Binder design against a Rheinheimera DUF2059 domain-containing protein

The target is a DUF2059 domain-containing protein from Rheinheimera, possibly one domain of it: MKLKLMALTALVCCSFFSQAEPAKRETIEQVLKATDAPAMLDYAYAQMEQMMQANQTTPNDALSQKHMREMQQLFRTEMSWSQLEEPIIAMYTQVFSEEEMQSILGFYQSPAGQKLVKRQPELVQQSMQMMQTLMQGMMPKMQAMSEKHAKERAAQAAQ

Starting binder: PHLIFLKIGALMAIIYGRYTFSFLAEDDPELKKKTDEVFDELKEVNRKSNSSLVIFAAVNYALQMVKKDPSPKGVDEALDFLRMIIEFLQ

Predicted complex (target, then binder):
Amino acid sequence: MKLKLMALTALVCCSFFSQAEPAKRETIEQVLKATDAPAMLDYAYAQMEQMMQANQTTPNDALSQKHMREMQQLFRTEMSWSQLEEPIIAMYTQVFSEEEMQSILGFYQSPAGQKLVKRQPELVQQSMQMMQTLMQGMMPKMQAMSEKHAKERAAQAAQ
Amino acid sequence: PHLIFLKIGALMAIIYGRYTFSFLAEDDPELKKKTDEVFDELKEVNRKSNSSLVIFAAVNYALQMVKKDPSPKGVDEALDFLRMIIEFLQ
Repeated sequence: MKLKLMALTALVCCSFFSQAEPAKRETIEQVLKATDAPAMLDYAYAQMEQMMQANQTTPNDALSQKHMREMQQLFRTEMSWSQLEEPIIAMYTQVFSEEEMQSILGFYQSPAGQKLVKRQPELVQQSMQMMQTLMQGMMPKMQAMSEKHAKERAAQAAQ
Repeated sequence: PHLIFLKIGALMAIIYGRYTFSFLAEDDPELKKKTDEVFDELKEVNRKSNSSLVIFAAVNYALQMVKKDPSPKGVDEALDFLRMIIEFLQ
């Protein structure tokens, strides 16, 4: 009786382990294609390049522009899609089953999923604008709180 | 749709921010040390959490601060701002 129960338990455990197949590379690649992942990376470069140009502290001369282009190119070569694709696929293989990845693929191939993909850069840009506005409003409040905390620590130390 | 691209964007901002602040602090060993500490912490927070949008915005704001005041005092104030953001995110 005890041996048969142990054998049944082992059989159930083996069946459980065989049901959760990791996401297949092909399915993950279809998700990356449906979400236009290389274009999302290009958008990240464009946002970074805009930030660099807007906040340049050096003179706007030929040498400074050359240095800025060299840094921008370094980002594009050292964080390229060809270097990121394999780690991203490995991450999805570890996190998602094939069944889950097929469900994700189905969403992104739907009309709503495609609209989300096409409008994603716009949503990120608008989120950045909102965050900049919130941060501008928070700056004086954070400074005041920092001064208050410093006074409280000084008062505690005098006790 | 992929959070990884937000993390990559924030990482690029951290790298550029460190480059800029290190240049502005190159003749001030204390500011250089503080720069290294702050940007190392930003990189770790970016790796560990889903704060990449906030980190990108904070670095952008700090860069605006030093564009307006690149003196050692302006650099130090911008680094203090980034430290407050780091503390908030942890």

All structures here are predicted, and the binding outcomes are computed from them, not measured.

Trial 1. What does P1S/H2N/A57M do to the starting binder?

Prediction: Computed binding goes down sharply. Binder M57 reaches target M128, but the N-terminus rearranges: S1 trades target Y108 for a backbone hydrogen bond to Y92, and N2 loses histidine's hydrogen bond to target T35. No single replacement can be blamed. The start remains the incumbent, the best design so far.

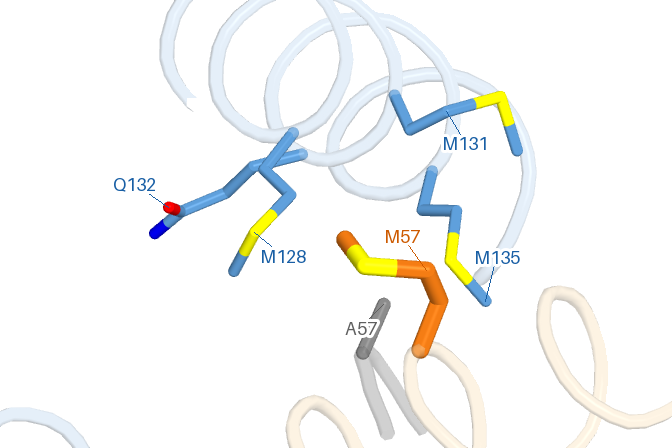
Binder A57M beside target M128, M131, Q132 and M135, with the old side chain gray, the new orange and target residues blue. The close-ups each come from a single predicted structure, whose polar contacts are dashed; the text follows the consensus of the predictions, so the two can differ.

Trial 2. How does G9L/A57M fare?

Prediction: Predicted binding is stronger. In binder helix 1, glycine has no steady contact, whereas L9 meets target A44, Q47 and M48. In helix 3, M57 adds target M128 and M135 to alanine's partners, M131 and Q132. Both plausibly fill hydrophobic space, and both are carried forward.

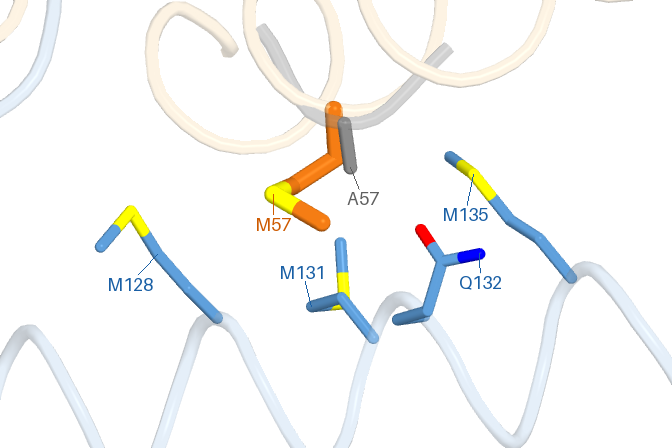
Binder A57M with target M128, M131, Q132 and M135.

Trial 3. What follows from Y61Q/Q64K in helix 3?

Prediction: Predicted affinity is about the same, so the incumbent stays. Binder Q61 keeps target M135 and M139 but loses Q136, while K64 gives up a hydrogen bond to target Q132. Neither the ring nor that bond appears essential.

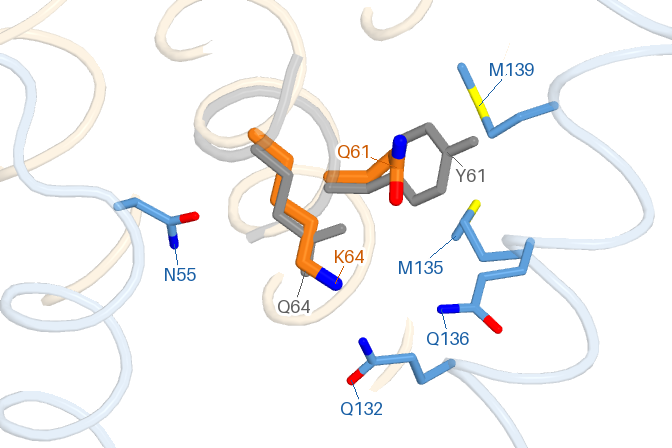
Binder Y61Q/Q64K with target N55, Q132, M135, Q136 and M139.

Trial 4. What is the effect of A13K/L63Q?

Prediction: The pair is predicted to impair binding severely. Binder A13 in helix 1 and L63 in helix 3 both touch target M51; neither replacement does. Binder K13 meets target M48 instead, while L9 loses it. Charged or polar groups probably suit this methionine patch poorly.

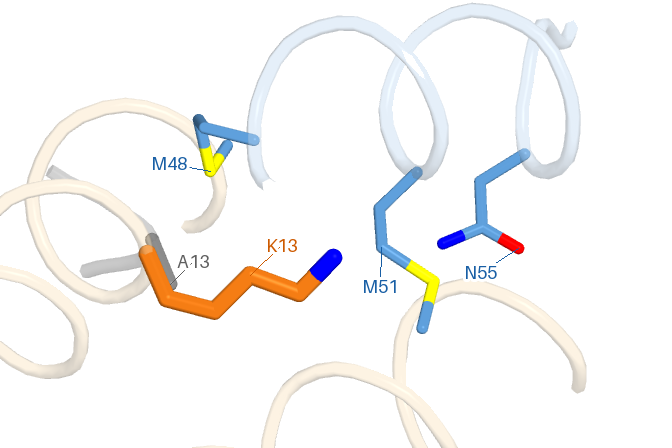
Binder A13K with target M48, M51 and N55.

Trial 5. How does F5M/M84L compare with the incumbent?

Prediction: Computed binding is essentially unchanged, and neither replacement is kept. Binder M5 retains phenylalanine's target partners, A37, M40, L41 and W81, and L84 in helix 4 still rests against target M142. Both sites seem to accept another hydrophobic side chain.

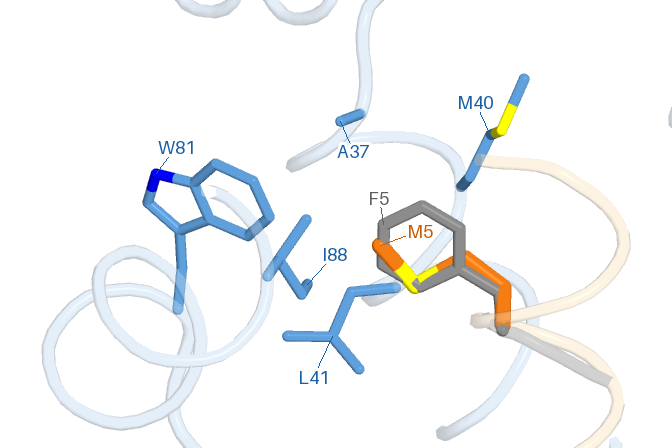
Binder F5M with target A37, M40, L41 and W81.

Trial 6. What happens with I15M/F81S?

Prediction: Predicted binding stays about level, and the incumbent stands. Binder M15 covers target F75 as isoleucine does. The small S81 only grazes target M139, but its helix 4 neighbor I85 picks up that contact, perhaps compensating for the missing ring.

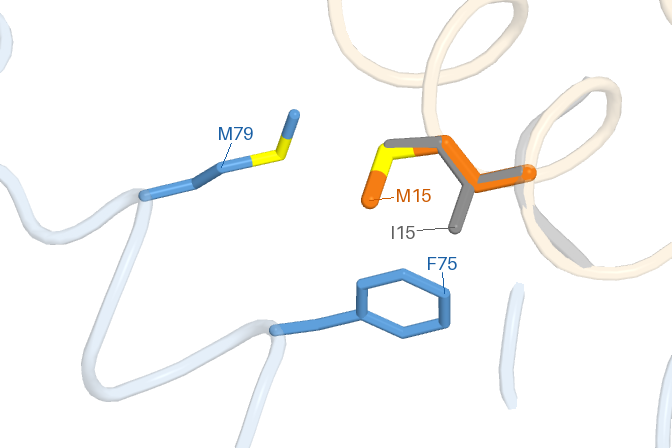
Binder I15M with target F75 and M79.

Trial 7. What does Y61F/L63N do?

Prediction: Predicted affinity is much lower. Binder F61 retains target M135, Q136 and M139, whereas N63 keeps target N55 but loses M51. This suggests that leucine's hydrophobic contact matters, although removing the tyrosine hydroxyl may contribute.

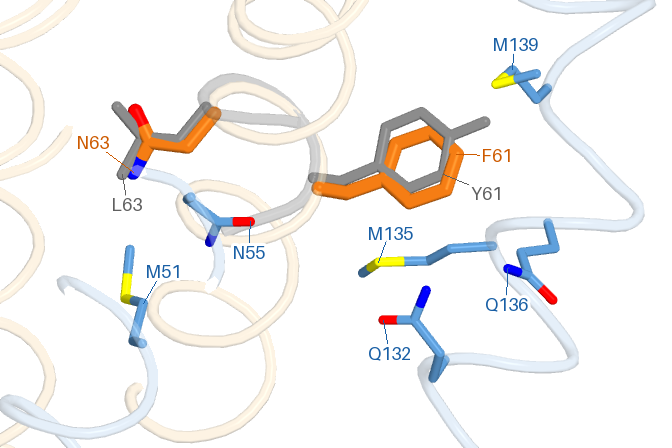
Binder Y61F/L63N with target M51, N55, M135, Q136 and M139.

Trial 8. How does P1S/N60D/Y61Q fare?

Prediction: Computed binding hardly moves, and the incumbent is retained. Binder S1 hydrogen-bonds to target Y108, where proline now has no steady contact. D60 preserves asparagine's contact with target M51 and bond to N55, and Q61 bonds to target Q136. Losses elsewhere, including binder I4 against target Y92, may offset the new bonds.

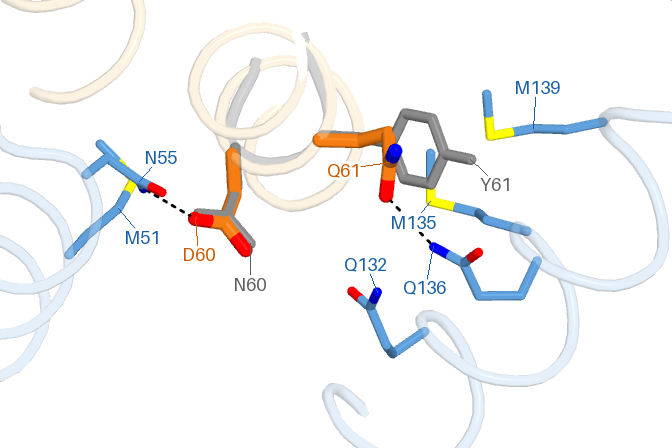
Binder N60D/Y61Q with target M51, N55, M135, Q136 and M139.

Trial 9. What comes of A13I/Y61F?

Prediction: These replacements are predicted to weaken binding. Both keep their old partners, with binder I13 adding target M48 and F61 adding target Q132, so the contacts do not explain the result. Crowding by branched isoleucine and loss of the tyrosine hydroxyl are both possibilities.

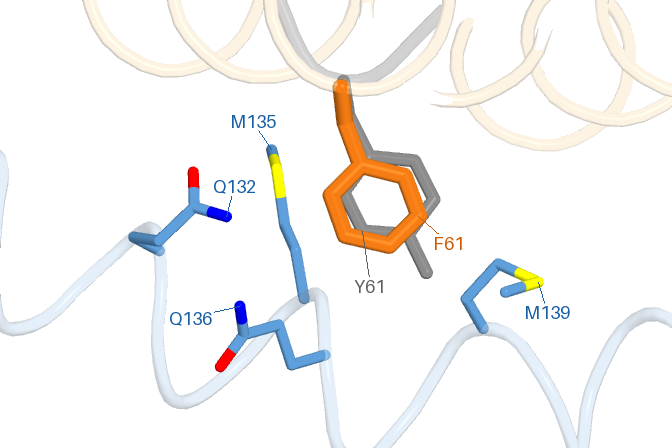
Binder Y61F with target Q132, M135, Q136 and M139.

Trial 10. What is the effect of L11M/T20Q/L63I?

Prediction: Predicted binding is weaker. Binder M11 stays against target M79, Q20 loses a glancing contact with target T57, and I63 keeps target N55 but leaves M51. Isoleucine is hydrophobic too, so leucine's shape may matter, though the three replacements cannot be separated.

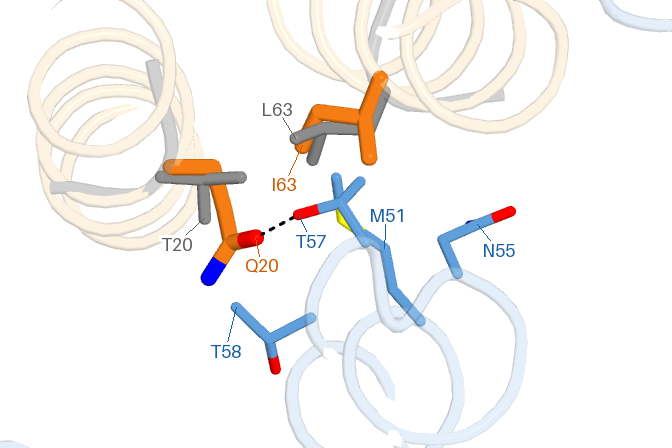
Binder T20Q/L63I with target M51, N55, T57 and T58.

Trial 11. How does F56N/L63E in helix 3 compare?

Prediction: Computed binding goes down steeply. Binder F56 bridges target M51 and M128, while the smaller N56 merely brushes M128. Binder E63 hydrogen-bonds to target N55 but also loses M51. The new bond apparently cannot make up for the lost hydrophobic cover.

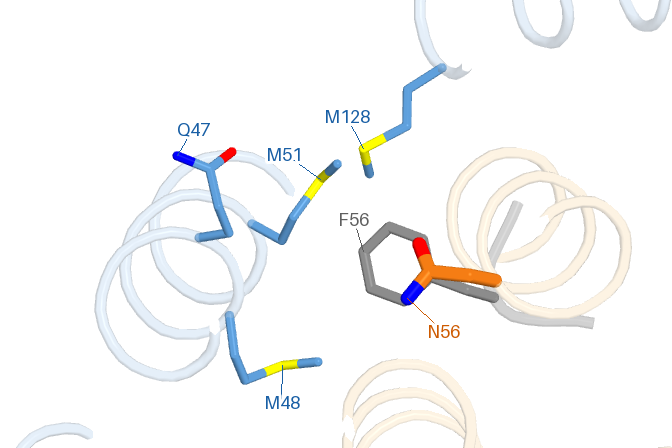
Binder F56N with target Q47, M48, M51 and M128.

Trial 12. What happens with P1M/L9S/K67S?

Prediction: Predicted affinity is lower. Binder M1 gains only a faint contact with target Y108. S9 loses target Q47 and M48 and scarcely reaches A44, while S67 lacks lysine's hydrogen bond to the target A54 backbone. Either serine may be too short for its site.

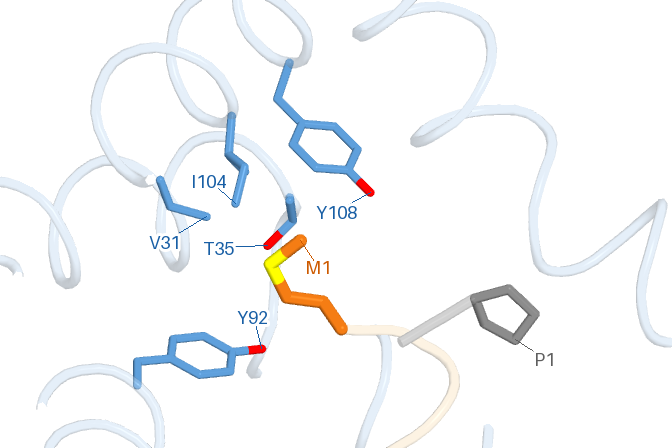
Binder P1M, with the old binder laid onto the new pose, near target T35, Y92 and Y108.

Trial 13. What follows from P1S/H2N/V54M?

Prediction: The combination is predicted to improve binding and becomes the incumbent. Binder S1 gains a backbone hydrogen bond to target Y92, and N2 exchanges contact with target M40 for a hydrogen bond to Q120. Nearby, binder F5 shifts from target A37, L41 and W81 to Y43 and Q120. M54 in helix 3 only skims target M131, valine's partner, and M135. The new bonds may help, but P1S/H2N also appears in trial 1, so any benefit seems to depend on the surrounding sequence.

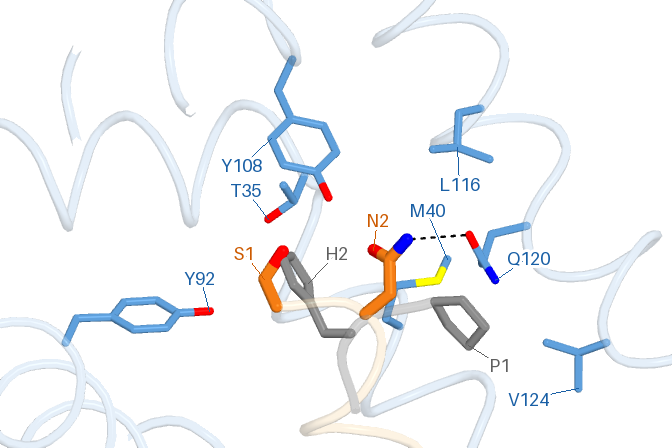
Binder P1S/H2N with target T35, M40, Y92, Y108 and Q120.

Trial 14. What does L9D/I15W in helix 1 do?

Prediction: Predicted binding is far weaker. Binder D9 keeps target A44 but loses Q47 and M48, and bulky W15 moves from target F75 to M52 and M71. A carboxylate in largely nonpolar surroundings is probably costly, and tryptophan may also disturb the fit.

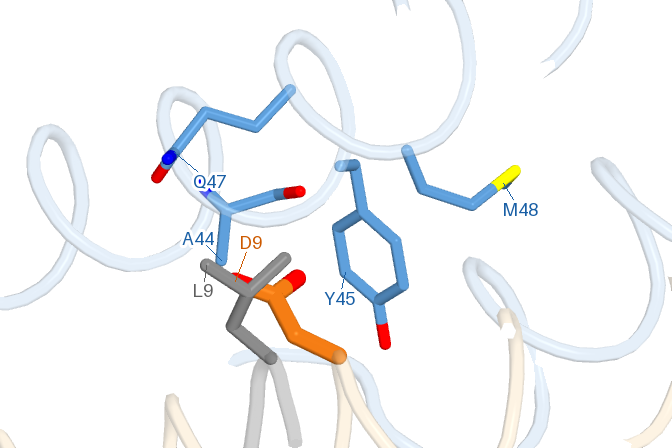
Binder L9D with target A44, Y45, Q47 and M48.

Trial 15. How does F56H/K67S fare?

Prediction: The pair is predicted to weaken binding greatly. Binder H56, more polar than phenylalanine, makes only marginal contact with target M51 and M128. S67 keeps target N55 but again loses the A54 backbone bond. Either loss could contribute.

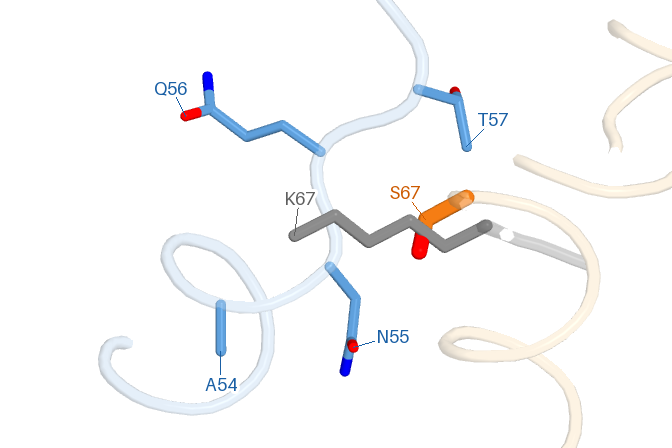
Binder K67S with target A54, N55, Q56 and T57.

The best design comes from trial 13 and carries P1S/H2N/G9L/V54M/A57M, with predicted binding far stronger than at the start: SNLIFLKILALMAIIYGRYTFSFLAEDDPELKKKTDEVFDELKEVNRKSNSSLMIFMAVNYALQMVKKDPSPKGVDEALDFLRMIIEFLQ

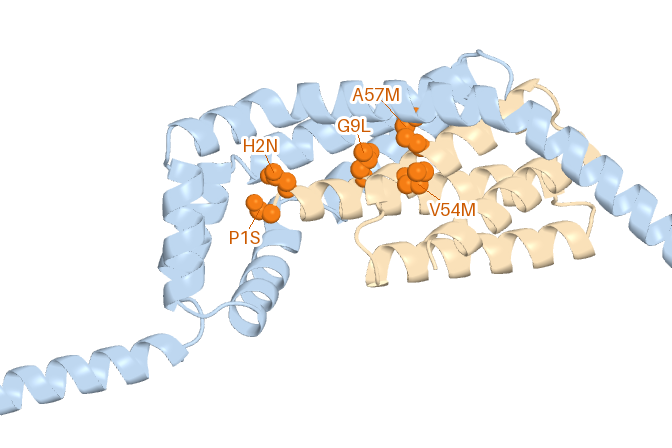
The final complex, with the target pale blue, the binder pale orange and side chains that differ from the start as orange spheres.

The predictions favor hydrophobic cover of the target's methionine-rich helices, mainly by binder helices 1 and 3. On the binder, that means leucine at 9 against target A44 and M48, methionine at 57 against target M128, M131 and M135, and a small A13, aromatic F56 and aliphatic L63 around target M51. Binder I4, I8, M12 and Y16 extend this surface but are untested.

Among polar contacts, the favored design has hydrogen bonds from binder S1, N2, N60 and K67 to target Y92, Q120, N55 and the A54 backbone, respectively. Binder positions 5, 15 and 84 appear to tolerate similar hydrophobic residues, and 61 accepts glutamine.

The predictions disfavor designs with short polar or charged residues at binder position 9, larger ones at 13, polar ones at 56, serine at 67, Y61F, I15W or any tested substitute for L63. Because every replacement is tried alongside others, these preferences remain inferences.